# Replacements in an antibody Fv against a bacterial DUF1540 domain-containing protein

The target is a bacterial DUF1540 domain-containing protein: MIIATDMPEVSSCAATECAYNTDSSCHARAITVGDGEHPDCDTFFSNSHHTSRQRNAGVGACKVTGCSHNIDFECSADKIELGYSGDTVNCLTYAH

The starting Fv, numbered sequentially along each chain: VH: EVQLVESGGGLVQPGGSLRLSCAASGFIFFDDWIHWVRQAPGKGLEWVGLINLLQELIIYDPKFQDRATISADNSKNTAYLQMNSLRAEDTAVYYCARGSSTRMSYWGQGTLVTVSS VL: DIQMTQSPSSLSASVGDRVTITCRASRDIKNFFNWYQQKPGKAPKVLIYYASNLQEGVPSRFSGSGSGTDYTLTISSLQPEDFATYYCLQFDDGVSTFGQGTKVEIK

Here is the predicted structure of the unmutated complex.
Amino acid sequence: MIIATDMPEVSSCAATECAYNTDSSCHARAITVGDGEHPDCDTFFSNSHHTSRQRNAGVGACKVTGCSHNIDFECSADKIELGYSGDTVNCLTYAH
Amino acid sequence: EVQLVESGGGLVQPGGSLRLSCAASGFIFFDDWIHWVRQAPGKGLEWVGLINLLQELIIYDPKFQDRATISADNSKNTAYLQMNSLRAEDTAVYYCARGSSTRMSYWGQGTLVTVSS
Amino acid sequence: DIQMTQSPSSLSASVGDRVTITCRASRDIKNFFNWYQQKPGKAPKVLIYYASNLQEGVPSRFSGSGSGTDYTLTISSLQPEDFATYYCLQFDDGVSTFGQGTKVEIK
């Protein structure tokens, strides 16, 4: 069980193929960013069935230590946006 | 350092059952995507399924859904694969892997399951 | 129920050769597709993700291309350490599926 206290919100996601995306909003419980140094969304899950959850996702962890928003594996931004950068689903709020 | 260590393989008779373990360290297990993949001797890779505890999601390839159970214990940082009604064609090295829902970037070294009478 | 067909199933090549391996999906998989390498006795490792993106630490002689149903892995100048089996994997629509593999051997 994760207790999320003040995670940044995912304000939008352009990856409409994701099961957690409804109307460009992310409804996963929380996402994680980065499997290595690249700021891609670890939680992207292609599925034709989309969630009916209404609550917006938070950012649970960020593994991209090169991002200026990353403080001890947590995101310090107020909100993040997700979307395609090329053909990967990324945190578009990533800054270095 | 990220590590995955599979265990619990061995010799099993046809019709038997086995529970494999995937002990994990070096990452936040609760948030991570753990995949199970197998490989019969001399054969290709075969995806079995995945688990993510945070999302409360377990997905199986349909060919295993009736006789495989994937689970995890976050307090032990360990994922499990239970296989039932084993047959000779289930003889394989079983791997766990982690990363994202789509990319298996870290793999264990596998555990061998042999099904023979 | 997505089928992934790799070709060729095996090939022999010399160091320095350009090698091309293809993978065909039974339907459009929207570049939701990876390439993996496996050396004998070792676990696989990811080379290419989302069809064309090079994994960190993978040499630039590896590249991926394609879209829709047809995808290609290219090794621009084969090296001794590249003799391995290569697998494609699709991850569209929940279930992941590997191709049968392509074994690359020394000529």
């Amino acid at each position: 069980m994760i207790i999320a206290t003040d995670m940044p919100e995912v304000s939008s996601c352009a990856a409409t193929e994701c099961a957690y995306n409804t109307d460009s909003s992310c409804h996963a419980r929380a996402i994680t960013v980065g499997d290595g140094e690249h700021p891609d969304c670890d939680t992207f899950f292609s599925n034709s069935h989309h969630t009916s959850r209404q609550r917006n996702a938070g950012v649970g962890a960020c593994k991209v230590t090169g991002c200026s928003h990353n403080i001890d594996f947590e995101c310090s931004a107020d909100k993040i946006e997700l979307g395609y950068s090329g053909d990967t689903v990324n945190c578009l709020t990533y800054a270095h | 350092e990220v590590q995955l260590v599979e265990s619990g393989g061995g010799l099993v008779q046809p019709g038997g059952s086995l529970r494999l373990s995937c002990a994990a360290s070096g990452f936040i297990f609760f948030d991570d995507w753990i995949h199970w993949v197998r490989q019969a001797p001399g054969k290709g890779l075969e995806w079995v399924g995945l688990i993510n505890l945070l999302q409360e999601l377990i997905i199986y390839d349909p060919k295993f859904q009736d006789r495989a159970t994937i689970s995890a214990d976050n307090s032990k940082n360990t994922a499990y694969l239970q296989m039932n009604s084993l047959r000779a064609e289930d003889t394989a090295v079983y791997y766990c892997a982690r990363g994202s829902s789509t990319r298996m970037s870290y793999w264990g070294q596998g555990t061998l399951v042999t099904v023979s009478s | 129920d997505i089928q992934m067909t790799q070709s060729p199933s095996s090939l022999s090549a010399s160091v320095g050769d350009r090698v091309t391996i293809t993978c065909r999906a039974s339907r459009d998989i929207k570049n939701f597709f990876n390439w993996y390498q496996q050396k004998p006795g070792k676990a696989p490792k990811v080379l290419i993700y989302y069809a064309s993106n090079l994994q960190e630490g993978v040499p630039s002689r590896f590249s991926g291309s394609g879209s829709g149903t047809d995808y290609t892995l290219t090794i621009s100048s084969l090296q001794p350490e590249d003799f391995a089996t290569y697998y494609c994997l699709q991850f569209d629509d929940g279930v992941s599926t590997f191709g049968q593999g392509t074994k690359v051997e020394i000529k």

All structures and outcomes here come from computational predictions evaluated at the interface, not from measurements.

## Heavy-chain Phe30Tyr/Ser101Tyr/Ser105Thr

Heavy-chain Phe30 has no stable contact, Ser101 hydrogen-bonds to the backbone of target Asp42 and Phe44, and Ser105 to target Asp35. Per the model, this mutant probably impairs recognition of the target.

Tyr30 reaches target Met1 and Tyr101 shifts to target Phe45 and Ser46, but both serines' original bonds disappear, as does the salt bridge from heavy-chain Arg98 to target Asp35. These polar losses may outweigh the new packing, though no single replacement can be blamed.

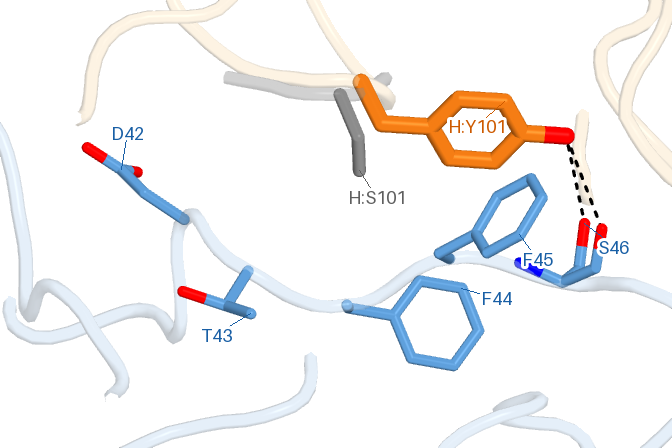
Heavy-chain Ser101Tyr beside target Asp42 through Ser46, with the old side chain gray, the new one orange and target residues blue. Dashes in these pictures mark polar contacts in a single prediction; a bond that most other predictions lack is treated as absent in the text.

## Heavy-chain Ile28Asp

Heavy-chain Ile28 makes no consistent contact with the target. The mutant's predicted affinity seems about the same as that of the starting design.

Asp28 finds no partner either. Elsewhere, heavy-chain Asp32 and Arg98 lose salt bridges, while light-chain Asn31 gains a hydrogen bond to target Asp87. The starting design stays.

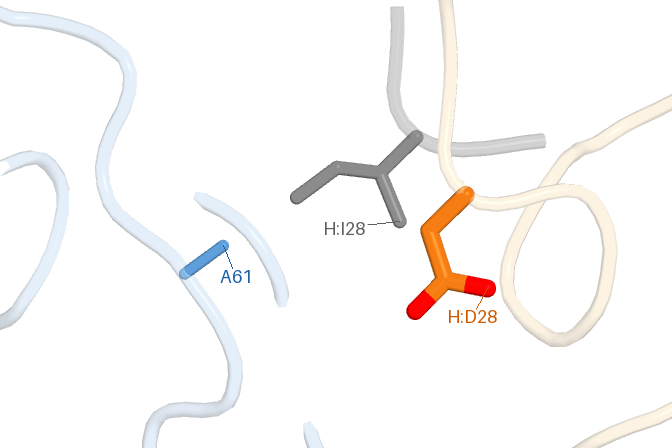
Heavy-chain Ile28Asp, shown with target Ala61.

## Heavy-chain Asp31Ser/Gln55Glu

Heavy-chain Asp31 rests against target Thr32, while Gln55 touches target Tyr20 and hydrogen-bonds to the backbone of Arg29 and Ala30. In this model, the pair appears to leave the Fv better at binding the target.

Ser31 only grazes Thr32. Glu55 keeps the glutamine's contacts, adds packing against target Ala28, Arg29 and Thr43, and forms a salt bridge with target Arg53. A carboxylate plausibly suits this basic patch, although removing Asp31 may also contribute. Both replacements are carried forward.

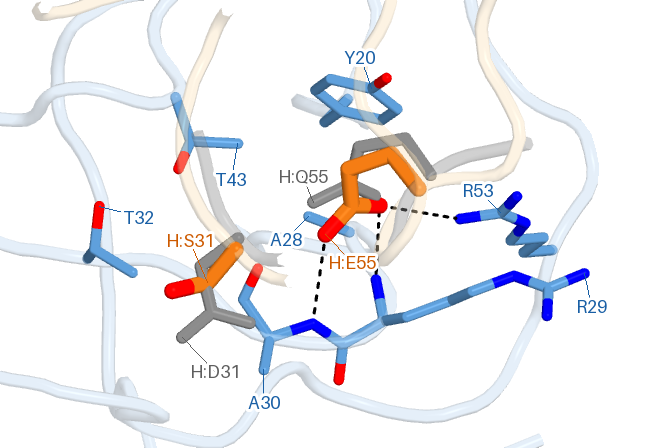
Heavy-chain Asp31Ser/Gln55Glu among target Tyr20, Arg29, Ala30, Thr32 and Arg53.

## Heavy-chain Glu55Ala and light-chain Lys30Gly

Heavy-chain Glu55 holds target Arg53 and the backbone of Arg29 and Ala30, whereas light-chain Lys30 just brushes target Glu17. In summary, the prediction for this pair is a large setback.

The mutant cannot be placed reliably on the target. Losing the glutamate's network is the likelier cause, but glycine could also loosen the light-chain loop.

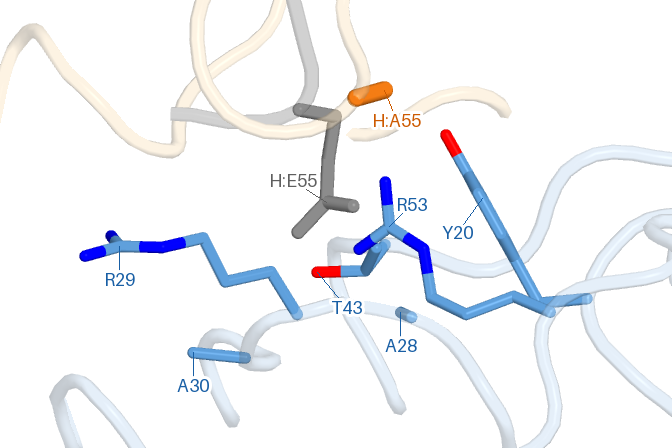
Heavy-chain Glu55Ala with target Tyr20, Arg29, Ala30 and Arg53.

## Heavy-chain Ser100Arg

Heavy-chain Ser100, in CDR-H3, sits against target Asp42. With Ser100Arg in place, the target is predicted to be engaged far worse than by the best design so far.

No trustworthy binding arrangement emerges. Arginine looks attractive near target Asp35, Asp40 and Asp42, but there is probably too little room for it, whatever its charge.

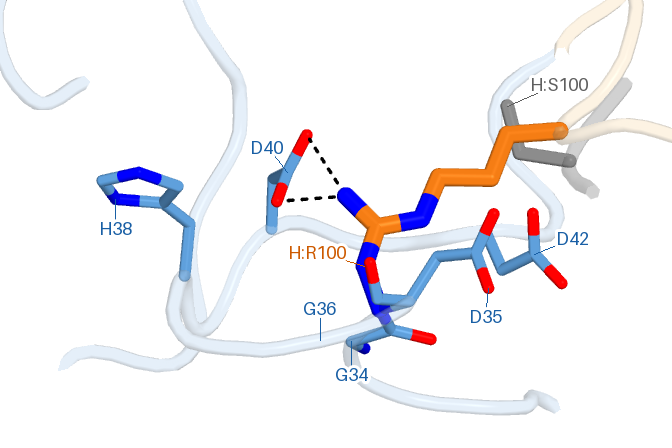
Heavy-chain Ser100Arg near target Asp35, His38, Asp40 and Asp42.

## Heavy-chain Ser31Arg and light-chain Asp93Gln

Heavy-chain Ser31 scarcely reaches target Thr32, and light-chain Asp93 hydrogen-bonds to target Ser46 and Ser48. Per the model, these replacements probably leave recognition of the target intact.

Arg31 lies against target Thr32 and Gly60, and Gln93 keeps the existing bonds while reaching target Asn47. However, heavy-chain Trp33 lets go of target Asp42, so gains and losses may cancel. Neither replacement is kept.

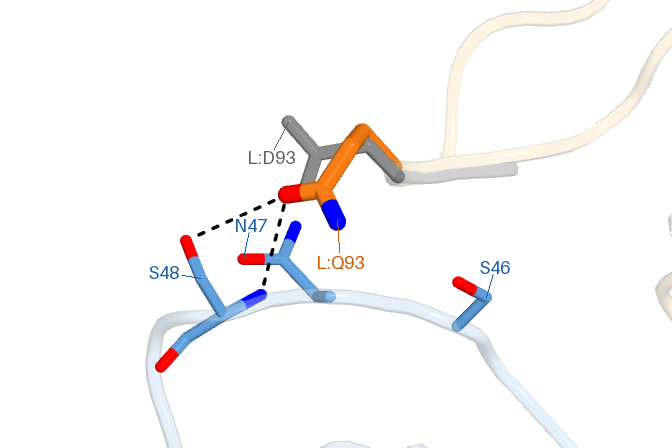
Light-chain Asp93Gln alongside target Ser46, Asn47 and Ser48.

## Heavy-chain Leu54Ile

Heavy-chain Leu54, in CDR-H2, contacts target Ile2 and Ala30. Seemingly, the mutant's computed affinity matches that of the best design so far.

Ile54 touches target Arg29 and Ala30, and its backbone hydrogen-bonds to Arg29, while heavy-chain Trp33 loses its bond to target Asp42. This looks like an even trade, and leucine stays.

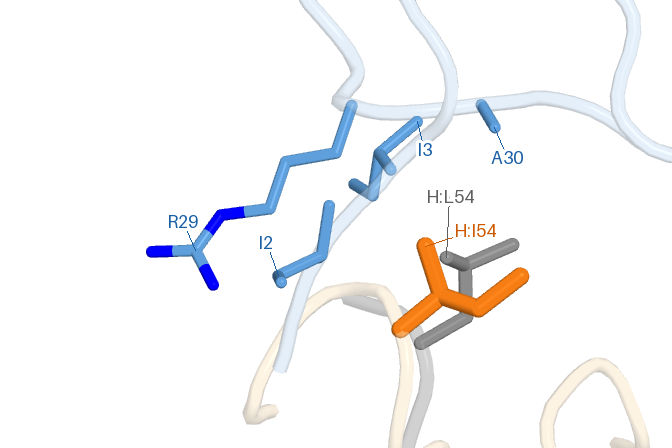
Heavy-chain Leu54Ile with target Ile2, Ile3, Arg29 and Ala30.

## Heavy-chain Ser101Asn

Heavy-chain Ser101 ties CDR-H3 to the backbone of target Asp42 and Phe44. In this model, Ser101Asn appears to leave the Fv no better or worse at binding.

Asn101 preserves the main-chain bond to Asp42 and hydrogen-bonds to the backbone of target Thr43 and Phe44. A compact polar residue can apparently do the serine's job, which the earlier tyrosine does not reproduce. Serine is retained.

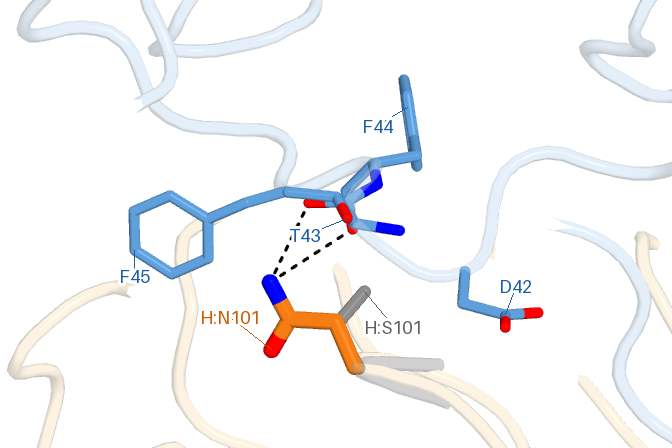
Heavy-chain Ser101Asn beside target Asp42, Thr43, Phe44 and Phe45.

## Heavy-chain Ile59Leu and light-chain Tyr50Phe

Heavy-chain Ile59 leans on target Phe45, and light-chain Tyr50 on target Asp87 and Thr88. The predicted result amounts to a neutral change.

Both new residues keep those contacts, and Phe50 also meets target Phe44. Packing seems to matter more here than the exact branching or the hydroxyl. Neither replacement goes forward.

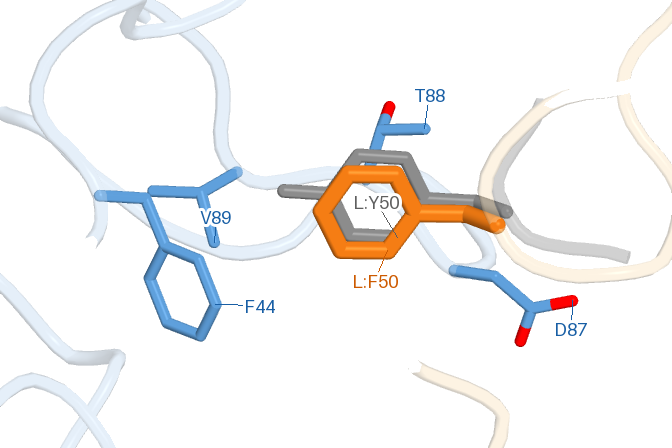
Light-chain Tyr50Phe with target Phe44, Asp87, Thr88 and Val89.

## Heavy-chain Leu54Met

Heavy-chain Leu54 again starts out against target Ile2 and Ala30. With Leu54Met in place, the target is expected to be engaged about as well as by the best design so far.

Met54 keeps only the Ala30 contact, suggesting that Ile2 is dispensable and that the site accepts several hydrophobic shapes. Methionine is not adopted.

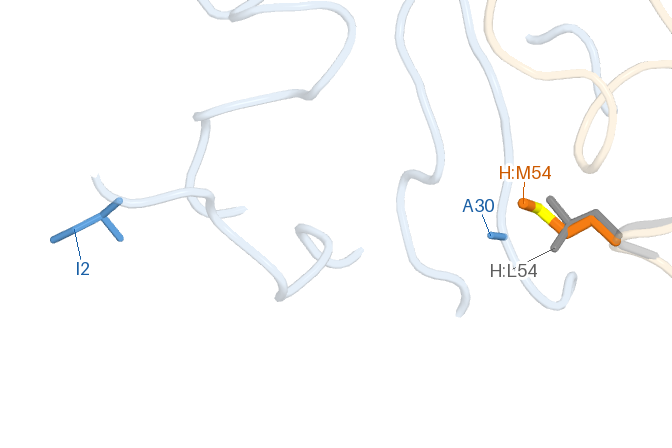
Heavy-chain Leu54Met near target Ile2 and Ala30.

## Light-chain Tyr49Phe

Light-chain Tyr49, a framework residue, lies against target His38 and Thr88 and hydrogen-bonds to the histidine. Per the model, Tyr49Phe probably enhances recognition of the target.

Phe49 keeps the packing and gives up the hydrogen bond, so the contacts do not explain the gain. Perhaps that bond fails to repay the cost of stripping water from the hydroxyl. The replacement is carried forward.

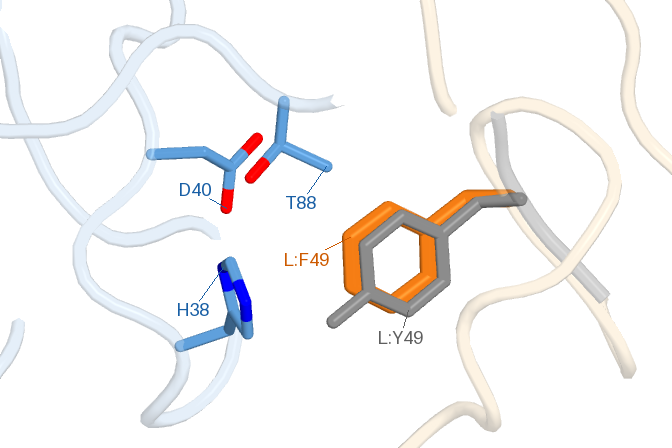
Light-chain Tyr49Phe beside target His38, Asp40 and Thr88.

## Heavy-chain Ser31Leu/Leu54Val and light-chain Phe32Lys

Heavy-chain Ser31 skims target Thr32, heavy-chain Leu54 touches target Ala30, and light-chain Phe32 contacts target Glu17, Phe44 and Ser46. The mutant's predicted affinity seems higher than that of the best design so far.

Leu31 settles against target Thr32 and Gly60, and the Val54 backbone hydrogen-bonds to target Arg29. Lys32 forms a salt bridge with Glu17 while still touching Phe44. Added packing and charge pairing could both help, but their shares cannot be separated. All three replacements are kept.

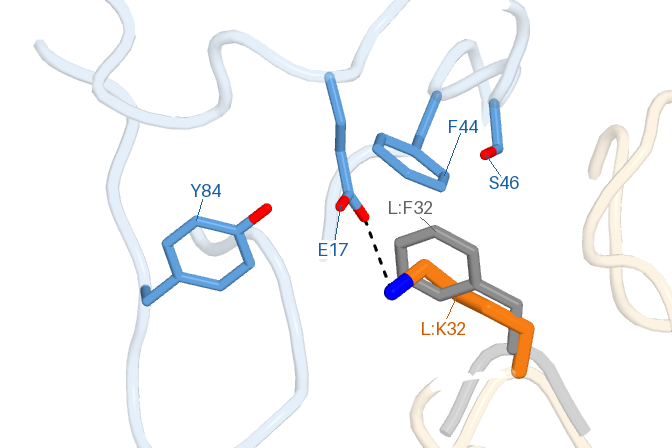
Light-chain Phe32Lys among target Glu17, Phe44, Ser46 and Tyr84.

## Heavy-chain Leu31Asp/Ser100Thr

Heavy-chain Leu31 contacts target Thr32 and Gly60, and heavy-chain Ser100 abuts target Asp42. In this model, the pair appears to leave the Fv worse at binding.

Asp31 loses Gly60, Thr100 additionally touches target Asp35, and heavy-chain Phe27 comes away from target Thr32, Ala61 and Lys63. Weaker CDR-H1 packing, crowding in CDR-H3, or both could be responsible. Leucine and serine stay.

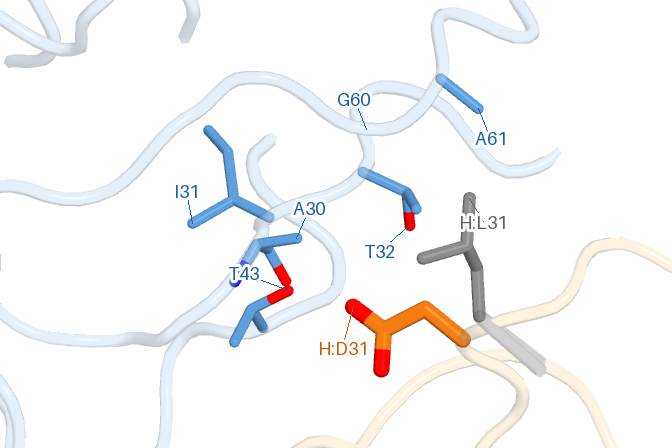
Heavy-chain Leu31Asp with target Thr32, Gly60 and Ala61.

## Heavy-chain Leu57Tyr/Ser100Asp and light-chain Ser52Asp

Heavy-chain Leu57 and Ser100 rest on target Phe45 and Asp42, respectively, and light-chain Ser52 has marginal contact with target Asp87. In sum, this mutant is predicted to be a major setback.

The complex is too uncertain to read contacts from. Both new aspartates would face target carboxylates, making repulsion plausible, and the tyrosine might crowd Phe45. None is kept.

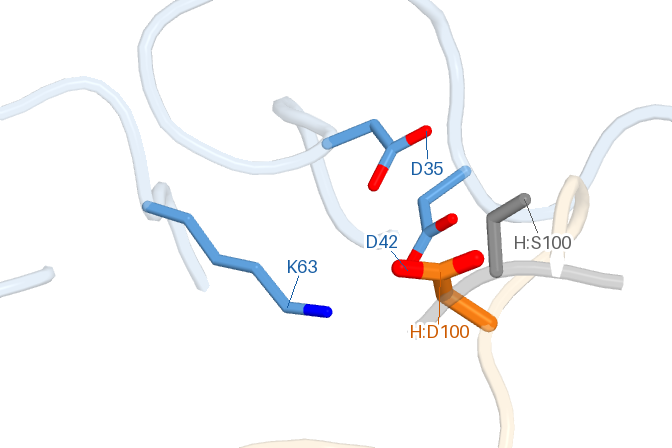
Heavy-chain Ser100Asp near target Asp35, Asp42 and Lys63.

## Light-chain Lys30Arg

Light-chain Lys30 has no persistent target contact at this stage. With Lys30Arg in place, the modelled Fv engages the target about as well as the best design so far does.

Arg30 reaches target Glu17 and hydrogen-bonds to target Ser46, but these contacts may be too exposed to add much. Lysine remains.

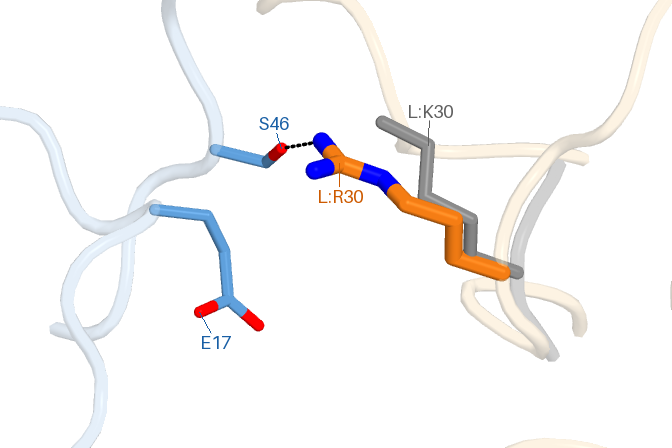
Light-chain Lys30Arg beside target Glu17 and Ser46.

## Heavy-chain Asp31Leu/Leu54Val/Gln55Glu with light-chain Phe32Lys/Tyr49Phe

This combination is the best design overall. Its interface is modelled with confidence, and it is predicted to bind far better than the starting Fv.

Its sequence: VH: EVQLVESGGGLVQPGGSLRLSCAASGFIFFLDWIHWVRQAPGKGLEWVGLINLVEELIIYDPKFQDRATISADNSKNTAYLQMNSLRAEDTAVYYCARGSSTRMSYWGQGTLVTVSS VL: DIQMTQSPSSLSASVGDRVTITCRASRDIKNKFNWYQQKPGKAPKVLIFYASNLQEGVPSRFSGSGSGTDYTLTISSLQPEDFATYYCLQFDDGVSTFGQGTKVEIK

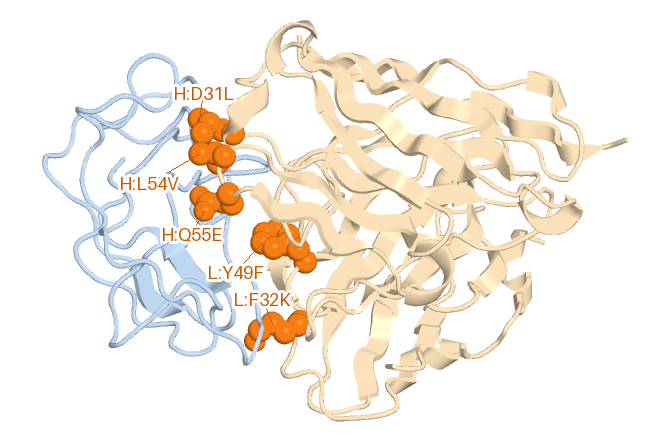
The whole final complex, with the target pale blue, the Fv pale orange and side chains that differ from the start as orange spheres.

## What this target wants from a binder

The predictions favor charges matched to each patch of the target. Acidic heavy-chain Glu55 and Glu56 meet target Arg53 and Arg29, basic heavy-chain Arg103 meets target Asp35 and Asp40, and light-chain Lys32 meets target Glu17. In CDR-H3 they favor small polar residues: serine at heavy-chain 100 and 105, and serine or asparagine at 101 to bond with the target backbone.

Around these, the models favor hydrophobic packing, with heavy-chain Phe27 and Leu31 at target Thr32, heavy-chain Trp33 at target Thr43, and aliphatic residues at heavy-chain 57 and 59 over target Phe45. Light-chain 49 prefers phenylalanine to tyrosine, the only predicted gain traced to a single replacement. Heavy-chain 54 and 59 and light-chain 30 and 50 tolerate conservative changes.

The clearest thing to avoid is arginine at heavy-chain 100, and every mutant altering that serine fares worse in prediction. Less certainly, because the replacements come in combination, the models argue against trimming heavy-chain Glu55, putting a large ring at heavy-chain 101, or pointing carboxylates at the target's aspartates.